Q: How does an antibody grip a surface where greasy, helical patches lie among charged and amide side chains? That is the problem posed by this site on nitrogen regulatory protein P-II from Pirellulaceae.

Target: MFTTKNARRVTIVMDAALKGFMLEKLSELGVRSYSFMNCHGQGHHAVTGDLYNGDDLLRLEIVTTTEIGAKILDWIHAAQFAQLSQYALFAYADHVEVDERDQSFRAAQ

Starting Fv: VH: QVQLQQSGAELAKPGASVNLSCKASGYTFTRYFIHWVKQRPGQGLEWIGYINANNGRISYNQQFKDKATLTADKSSSTAYMQLSRLTYEDSSVYYCARRNVFPDERYNMLDVWGTGTTVTVSS VL: DVLMTQIPLSLPVSLGDQASISCRSSQNVQLDELLQSLEWYLQKPGQSPKLLIYKISNRYSGVPDRFSGSGSGTDFTLKISRVEAEDLGVYYCFQSFQEPFTFGSGTKLEIK

In silico complex, binder last:
Amino acid sequence: MFTTKNARRVTIVMDAALKGFMLEKLSELGVRSYSFMNCHGQGHHAVTGDLYNGDDLLRLEIVTTTEIGAKILDWIHAAQFAQLSQYALFAYADHVEVDERDQSFRAAQ
Amino acid sequence: QVQLQQSGAELAKPGASVNLSCKASGYTFTRYFIHWVKQRPGQGLEWIGYINANNGRISYNQQFKDKATLTADKSSSTAYMQLSRLTYEDSSVYYCARRNVFPDERYNMLDVWGTGTTVTVSS
Amino acid sequence: DVLMTQIPLSLPVSLGDQASISCRSSQNVQLDELLQSLEWYLQKPGQSPKLLIYKISNRYSGVPDRFSGSGSGTDFTLKISRVEAEDLGVYYCFQSFQEPFTFGSGTKLEIK
């Protein structure tokens, strides 16, 4: 039988202008592995309720520890009420199970 | 070579509107927010708002939300601010300034300012 | 709104003096090392403001090393180690951390 452990999948949909900045912040938080894709969409800014129209959006996915996942969400939510309120930015997380032996999402040492 | 050239002085009567322009040259206009700042004679600086030159997203200081209207024209690399329902309190110098849309730690500041446009409201 | 309080409002000096200008925000304008949105601008008479310091302590290109910025959280300082005639004018701190963005009231650096 396969042995699993709990992890956090964080999903970030954001203005493409944030890519470099966000990847730098994620590295500081110990994120080692992620994927992203271009996407299009429409939504409302979490803080202002303003409509945004995203021709240049990115969807970023991170599977990481529950501790790092919480740090990512806490930081994004604080930043949304600060300077990043100028950008389309949306984030959430799921609880997921991963193989207990998987090293790809360990925090950077 | 990076410049923000602002339109010339405006003289207007109370109740009128004026349009101020801020023409960008020497850089990629759509990579920057354009911010607008008010300075009354002998007074400090007040932030009015910004417009994203690429996607047109706008934010206003609440104090100016019913006074100022921001627009941008990509084809002419020009940002505009209309001031409406002018009063004597609107007599000021108005600056535009740019801020990079990429929040890299080196670029998140108002690095280039226009020369300012003086608006005088008198009867 | 974040209130930015500058002290002093007027700072008379002799050329060659050290000068120190204080800026205090009513709320934290720093989240971490990446989001530090406190800047200093100089406006000389008849001119547009010019950037001196960004992210609390980084000198903008071309700014002499006699200018230094420091501080964290809510308390910030601009220092000029040896004032020169070209340094005279009004200094503003500025927070671009939380909208509405706000300037300090200004500090006029002038000759005694």
């Amino acid at each position: 039988m396969f042995t699993t452990k709990n992890a956090r999948r964080v999903t970030i949909v954001m203005d493409a202008a944030l890519k470099g900045f966000m990847l730098e912040k994620l590295s500081e938080l110990g994120v080692r592995s992620y994927s992203f894709m271009n996407c299009h969409g429409q939504g409302h800014h979490a803080v202002t309720g303003d409509l945004y129209n995203g021709d240049d959006l990115l969807r970023l996915e991170i599977v990481t520890t529950t501790e790092i996942g919480a740090k990512i969400l806490d930081w994004i939510h604080a930043a949304q009420f600060a300077q990043l309120s100028q950008y389309a930015l949306f984030a959430y997380a799921d609880h997921v199970e991963v193989d207990e032996r998987d090293q790809s999402f360990r925090a950077a040492q | 070579q990076v410049q923000l050239q602002q339109s010339g002085a405006e003289l207007a009567k109370p109740g009128a509107s004026v349009n101020l322009s801020c023409k960008a040259s020497g850089y990629t206009f759509t990579r920057y927010f354009i911010h607008w700042v008010k300075q009354r004679p002998g007074q400090g600086l007040e932030w009015i708002g910004y417009i994203n030159a690429n996607n047109g997203r706008i934010s206003y200081n609440q104090q100016f939300k019913d006074k100022a209207t921001l627009t941008a024209d990509k084809s002419s690399s020009t940002a505009y601010m209309q001031l409406s329902r002018l009063t004597y309190e609107d007599s000021s110098v108005y600056y535009c300034a740019r801020r990079n849309v990429f929040p890299d730690e080196r670029y998140n500041m108002l690095d280039v300012w226009g020369t300012g446009t003086t608006v005088t409201v008198s009867s | 709104d974040v209130l930015m309080t500058q002290i002093p409002l007027s700072l008379p000096v002799s050329l060659g003096d050290q000068a120190s200008i204080s800026c205090r925000s009513s709320q934290n304008v720093q989240l971490d090392e990446l989001l530090q949105s406190l800047e200093w601008y100089l406006q000389k008479p008849g001119q547009s403001p010019k950037l001196l310091i960004y992210k609390i302590s980084n000198r903008y290109s071309g700014v002499p090393d006699r200018f230094s910025g420091s501080g964290s959280g809510t308390d910030f300082t601009l220092k000029i180690s040896r004032v020169e005639a070209e340094d005279l004018g009004v200094y503003y701190c500025f927070q671009s951390f939380q909208e509405p963005f706000t300037f300090g009231s200004g500090t006029k650096l002038e000759i005694k």

A: It needs nonpolar cover for the patches and suitable partners for the polar groups. All structures and binding effects here are computed, not measured. H: and L: mark the heavy and light chains, unprefixed residues belong to the target, and numbering is sequential along each chain. Each design is compared with the parent, the best so far.

Q: Does L:L35P make the binder stick better?

A: No, predicted binding is worse. This CDR-L1 leucine touches F21, W75, A79 and Q83, while proline reaches only F21 and Q83. L:L31 also loses W75, A78 and A79, suggesting that proline distorts the loop. New heavy-chain contacts do not compensate.

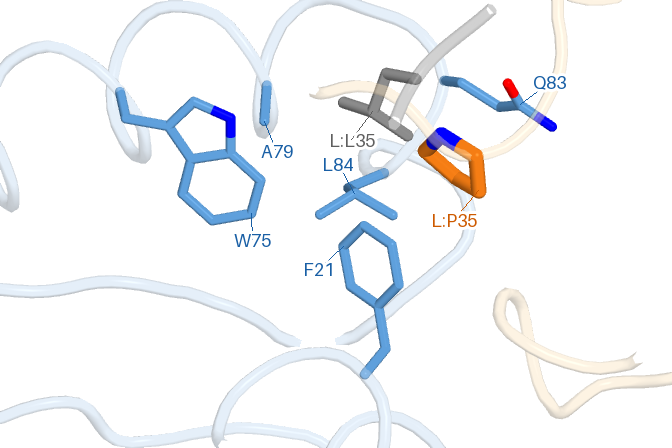
L:L35P near F21, W75, A79 and Q83, with the old side chain gray, the new one orange and target residues blue. Each close-up shows one of several predicted models, with close polar atoms joined by dashes; the description keeps to bonds found in a majority of the models.

Q: Does L:L34I/L:F97Y strengthen, weaken or preserve binding?

A: Preserves it, by this estimate, and the parent stays. Isoleucine keeps leucine's contacts with F21, E24, K25 and E28. In CDR-L3, tyrosine still rests against A82 and pairs its backbone with that of Q83. L:L35 loses W75 and L:D32 nears the like-charged E28, at little apparent net cost.

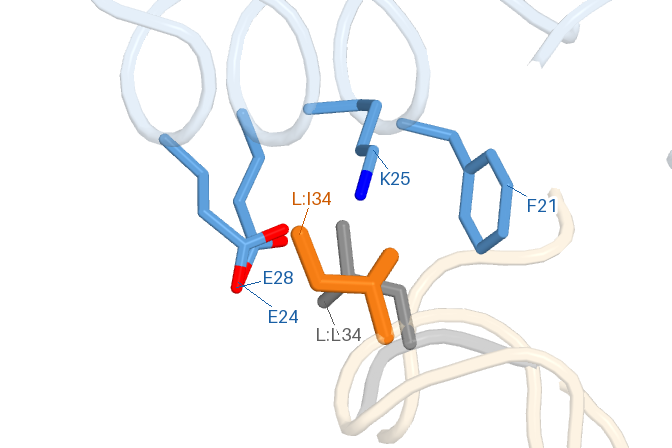
L:L34I beside F21, E24, K25 and E28.

Q: Does H:V101E outperform the parent?

A: No, it is predicted to underperform badly. This CDR-H3 valine hydrogen-bonds to Y87 through its backbone, and the mutant cannot be placed reliably. A carboxylate probably suits the nonpolar surroundings of A17 and Y87 poorly.

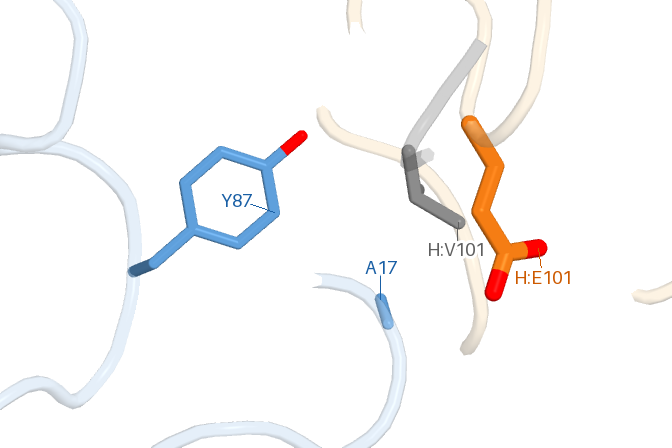
H:V101E near A17 and Y87.

Q: I need a binder at least as good as the parent. Does L:D32F clear that bar?

A: No, it falls far short in the prediction. Aspartate forms a salt bridge with K25 and a hydrogen bond with W75. Phenylalanine can supply neither, which may be why no dependable complex emerges.

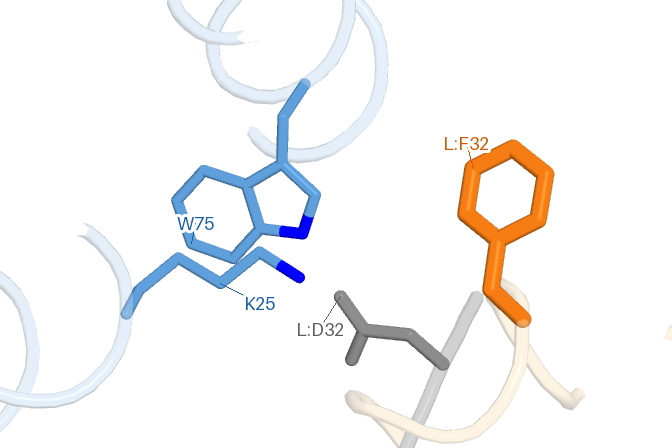
L:D32F near K25 and W75, with the variant laid onto the parent's pose.

Q: If the binder carried H:F33W/H:R57T, would binding get stronger?

A: No, it is expected to weaken. Tryptophan retains the CDR-H1 contacts with Q86 and Y87. In CDR-H2, threonine hydrogen-bonds to target H45 but gives up arginine's contact with Q86 and its bond to the S85 backbone. The shorter reach may matter, though neither mutation is tested alone.

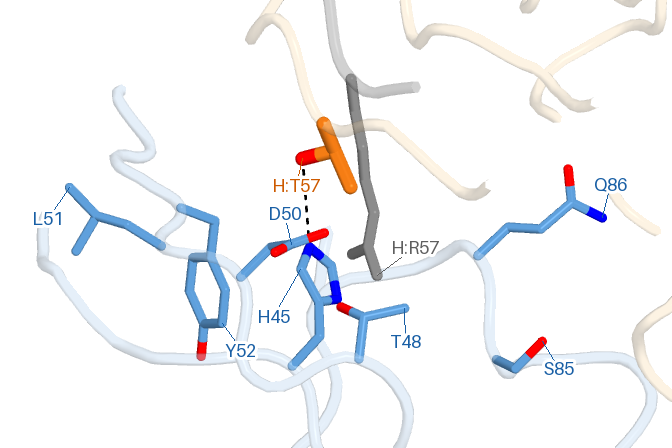
H:R57T near target H45, S85 and Q86.

Q: Does H:F102Q make this a weaker binder?

A: Yes, weaker, as modelled. The CDR-H3 phenylalanine covers A17, and with glutamine the docking becomes uncertain. An amide is probably a poor partner for that methyl group.

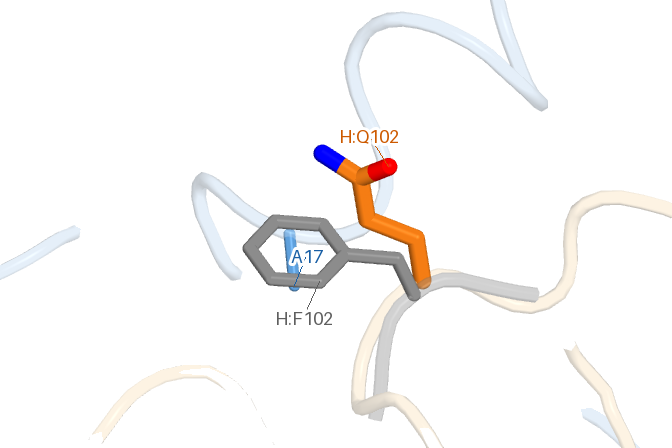
H:F102Q beside A17.

Q: Does H:P103K/H:E105D improve binding?

A: No, computed binding is worse. Proline nestles against L18, F21 and Y87, whereas H:E105 has no lasting target contact. The mutant's position is unresolved. Lysine plausibly disrupts both the loop shape and the hydrophobic patch, but the two mutations cannot be separated.

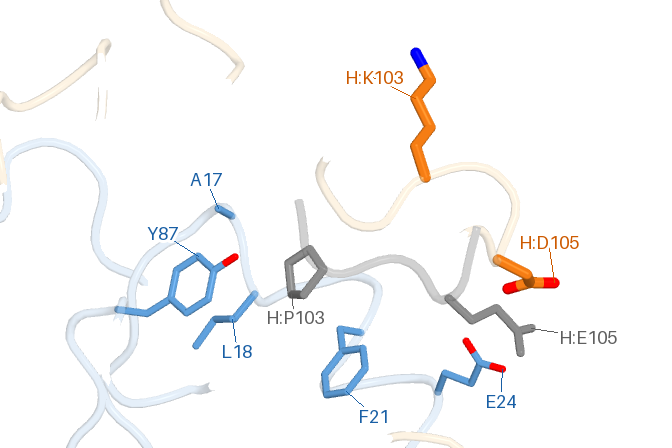
H:P103K/H:E105D near L18, F21, E24 and Y87, with the variant laid onto the parent's pose.

Q: What is your estimate for L:D32L/L:S37E?

A: It weakens binding greatly, by this estimate. Leucine removes the carboxylate serving K25 and W75, and glutamate replaces a serine that hydrogen-bonds to Q83. No trustworthy pose results. Judging from L:D32F, losing the aspartate could be enough.

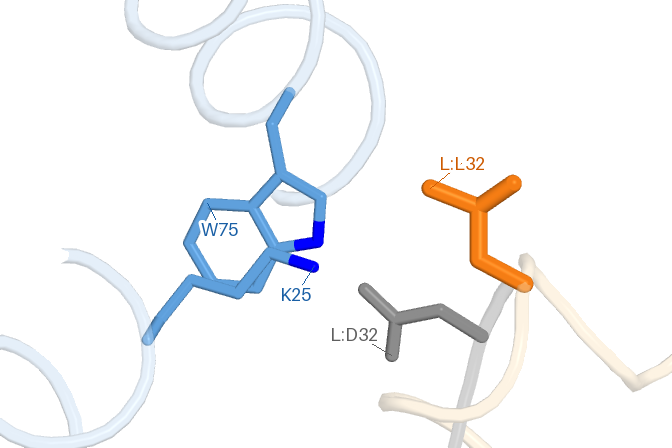
L:D32L near K25 and W75, with the variant laid onto the parent's pose.

Q: Does H:N108D/L:F97K beat the parent?

A: No, it is predicted to do far worse. In the parent, CDR-H3 residue H:N108 hydrogen-bonds to Q83, and L:F97 meets A82 and the Q83 backbone. The mutant has no reliable arrangement, perhaps because it puts two charges at these neutral contacts.

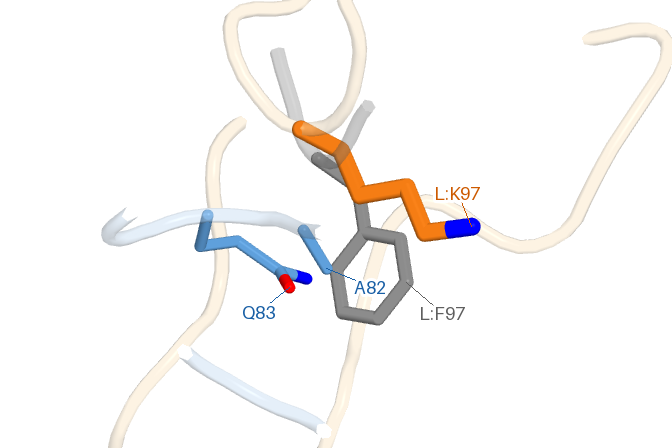
L:F97K beside A82 and Q83.

Q: Is H:F33K/H:N108K/L:L31M at least as good as the parent?

A: No, its modelled binding falls far short. Lysines replace the ring against Q86 and Y87 and the amide bonded to Q83, while methionine replaces the leucine over W75, A78 and A79. The complex is too uncertain to trace. Burying lysines could be costly, but no single mutation can be blamed.

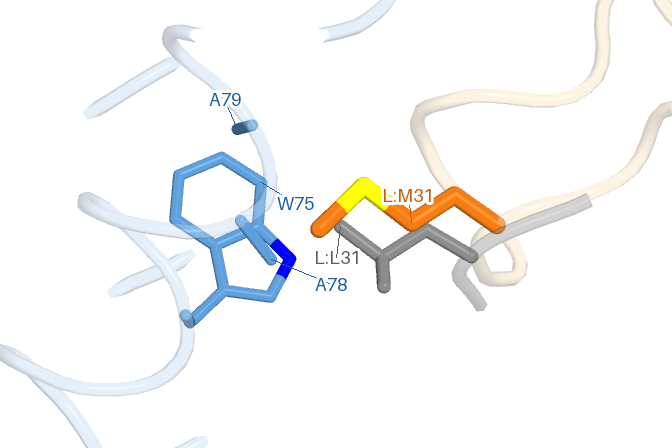
L:L31M near W75, A78 and A79.

Q: Would H:D104N strengthen binding?

A: Yes, it is predicted to, and this design becomes the parent. The CDR-H3 aspartate has no persistent target contact, while asparagine settles against G20 and F21. H:R57 also picks up Y52. A neutral amide probably approaches this helix more easily, especially with acidic E24 nearby.

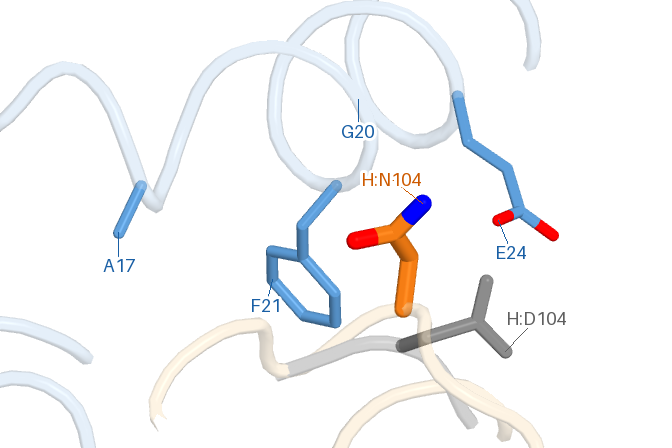
H:D104N near A17, G20, F21 and E24.

Q: Does L:D32S/L:S37T/L:F97L weaken binding?

A: Yes, greatly, according to the prediction. Serine cannot keep the K25 salt bridge, threonine replaces a serine that only grazes Q83 in this parent, and leucine removes the ring beside A82. The binder's placement is doubtful. The lost aspartate is again a suspect, though not isolated.

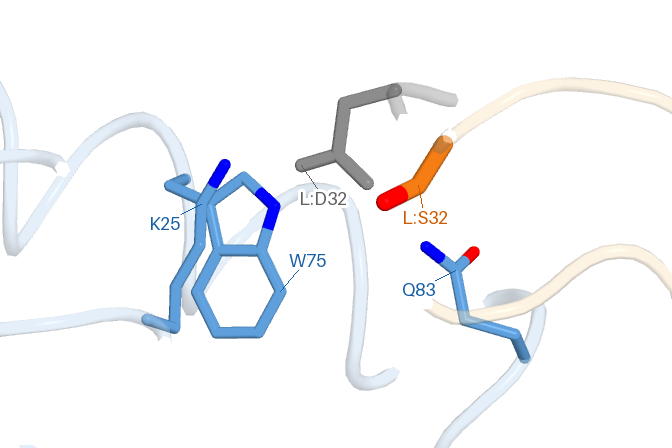
L:D32S near K25, W75 and Q83.

Q: Does H:R99L make the binder stick better?

A: No, predicted binding is far worse. This arginine at the base of CDR-H3 has no regular target contact, yet the mutant yields no convincing pose. The contacts do not explain this; arginine may support the loop's shape.

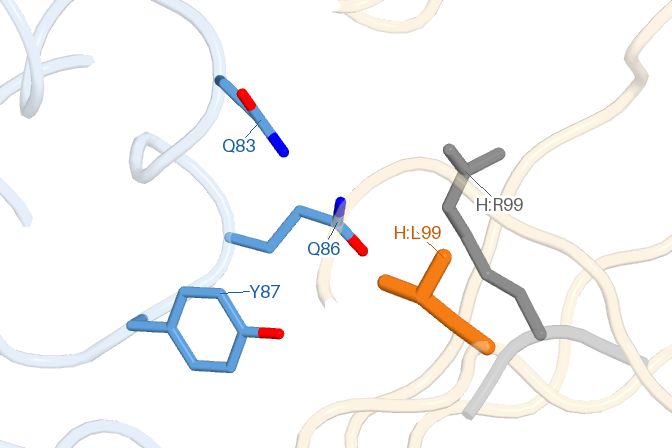
H:R99L near Q83, Q86 and Y87.

Q: Does H:F33L/H:P103I/L:L35Q strengthen, weaken or preserve binding?

A: Weakens it sharply, by this estimate. The binder shifts. H:L33 still meets Q86 and Y87, but H:I103 trades L18 and Y87 for W75 and Q83, and L:Q35 leaves F21, W75 and Q83 for F81. New hydrogen bonds form, while H:V101 loses its bond to Y87 and H:N104 loses F21. The original fit seems worth more than these replacements.

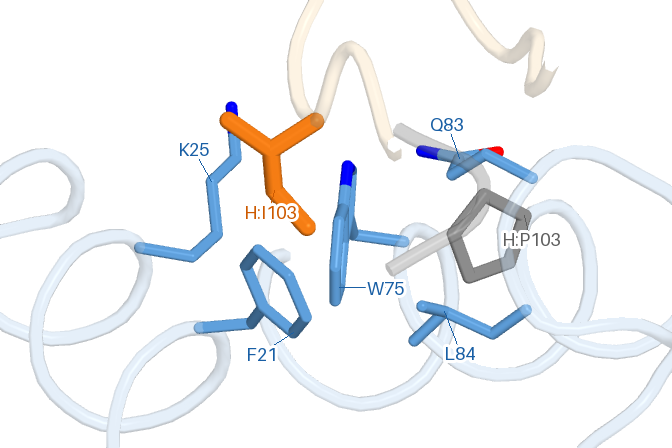
H:P103I near F21, W75 and Q83, with the old binder laid onto the new pose.

Q: Does H:N100S/H:V101I/L:Q36K outperform the parent?

A: Yes, it is predicted to, and it becomes the new parent. Isoleucine keeps the backbone bond to Y87 and adds contact with A17. H:S100 only brushes Y87, as asparagine does, and L:36 stays clear of the target. H:R99 gains a hydrogen bond to Q86, and L:L35 touches A79. Extra nonpolar bulk at H:101 may help, but the credit belongs to the set.

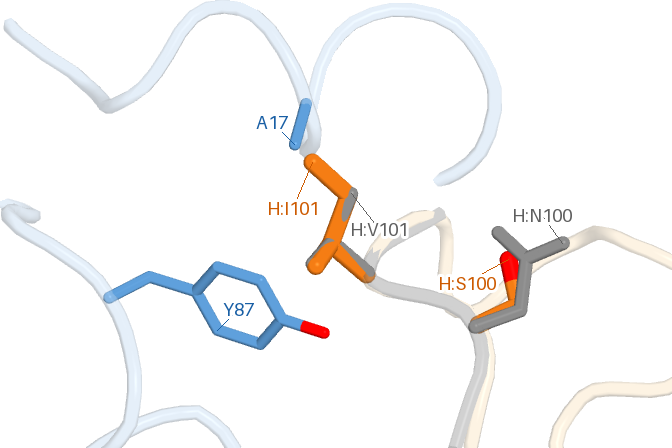
H:V101I/H:N100S near A17 and Y87.

Q: Does H:N54R/L:S37D at least match that parent?

A: Yes, it surpasses it in the prediction and is carried forward. In CDR-H2, asparagine's hydrogen bond to D56 gives way to arginine's salt bridges with both D15 and D56. L:D37 loses serine's hydrogen bond to Q83, but the L:S96 backbone gains one, and H:R99 releases Q86. Charge pairing is the likeliest benefit, although arginine is not tested alone.

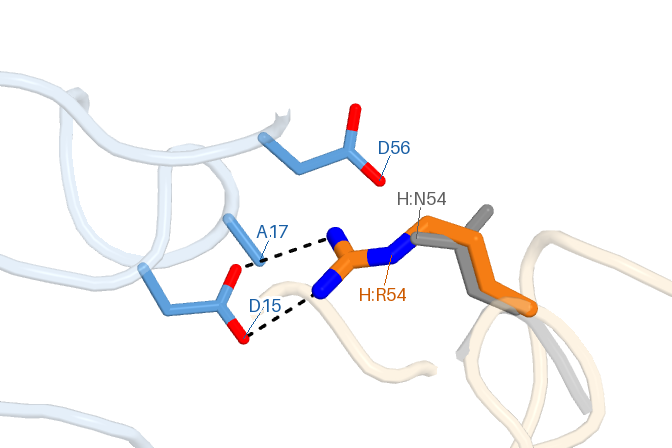
H:N54R near D15, A17 and D56.

Q: With L:Q98K, would binding get stronger?

A: No, it is expected to stay about the same, so the parent remains. Glutamine and lysine both just skim F81, so this CDR-L3 position probably contributes little.

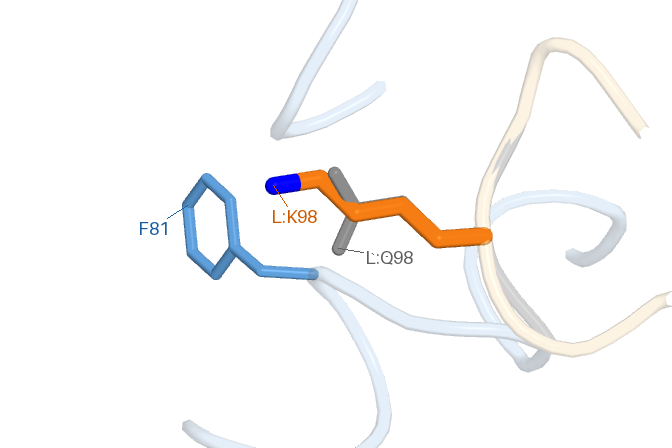
L:Q98K beside F81.

Q: Which design is best overall?

A: The one carrying H:N54R/H:N100S/H:V101I/H:D104N/L:Q36K/L:S37D. It is predicted to bind far better than the start, with moderate confidence in the modelled interface.

Final Fv: VH: QVQLQQSGAELAKPGASVNLSCKASGYTFTRYFIHWVKQRPGQGLEWIGYINARNGRISYNQQFKDKATLTADKSSSTAYMQLSRLTYEDSSVYYCARRSIFPNERYNMLDVWGTGTTVTVSS VL: DVLMTQIPLSLPVSLGDQASISCRSSQNVQLDELLKDLEWYLQKPGQSPKLLIYKISNRYSGVPDRFSGSGSGTDFTLKISRVEAEDLGVYYCFQSFQEPFTFGSGTKLEIK

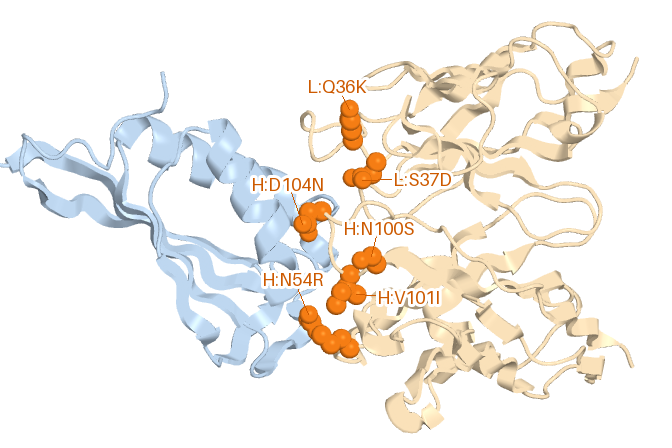
The final complex, with the target pale blue, the binder pale orange and side chains that differ from the start as orange spheres.

Q: What does this target want from a binder?

A: The predictions favor nonpolar cover from two loops. In CDR-H3, H:I101, H:F102 and H:P103 span A17, L18, F21 and Y87, with neutral H:N104 against G20 and F21. In CDR-L1, L:L31, L:L34 and L:L35 lie along the helices bearing F21 and W75. Aromatics at H:F33, H:Y50, L:F97 and L:F101 cover A82, Q86 and Y87, and backbone hydrogen bonds hold Q83 and Y87.

They also favor charges with matching partners: L:D32 facing K25, and H:R54 facing D15 and D56. H:R99 is worth keeping despite little direct contact, and probably H:R57 too. The changes to avoid are losing the L:32 aspartate, putting proline at L:35, and placing charged or polar side chains at H:101 to H:103.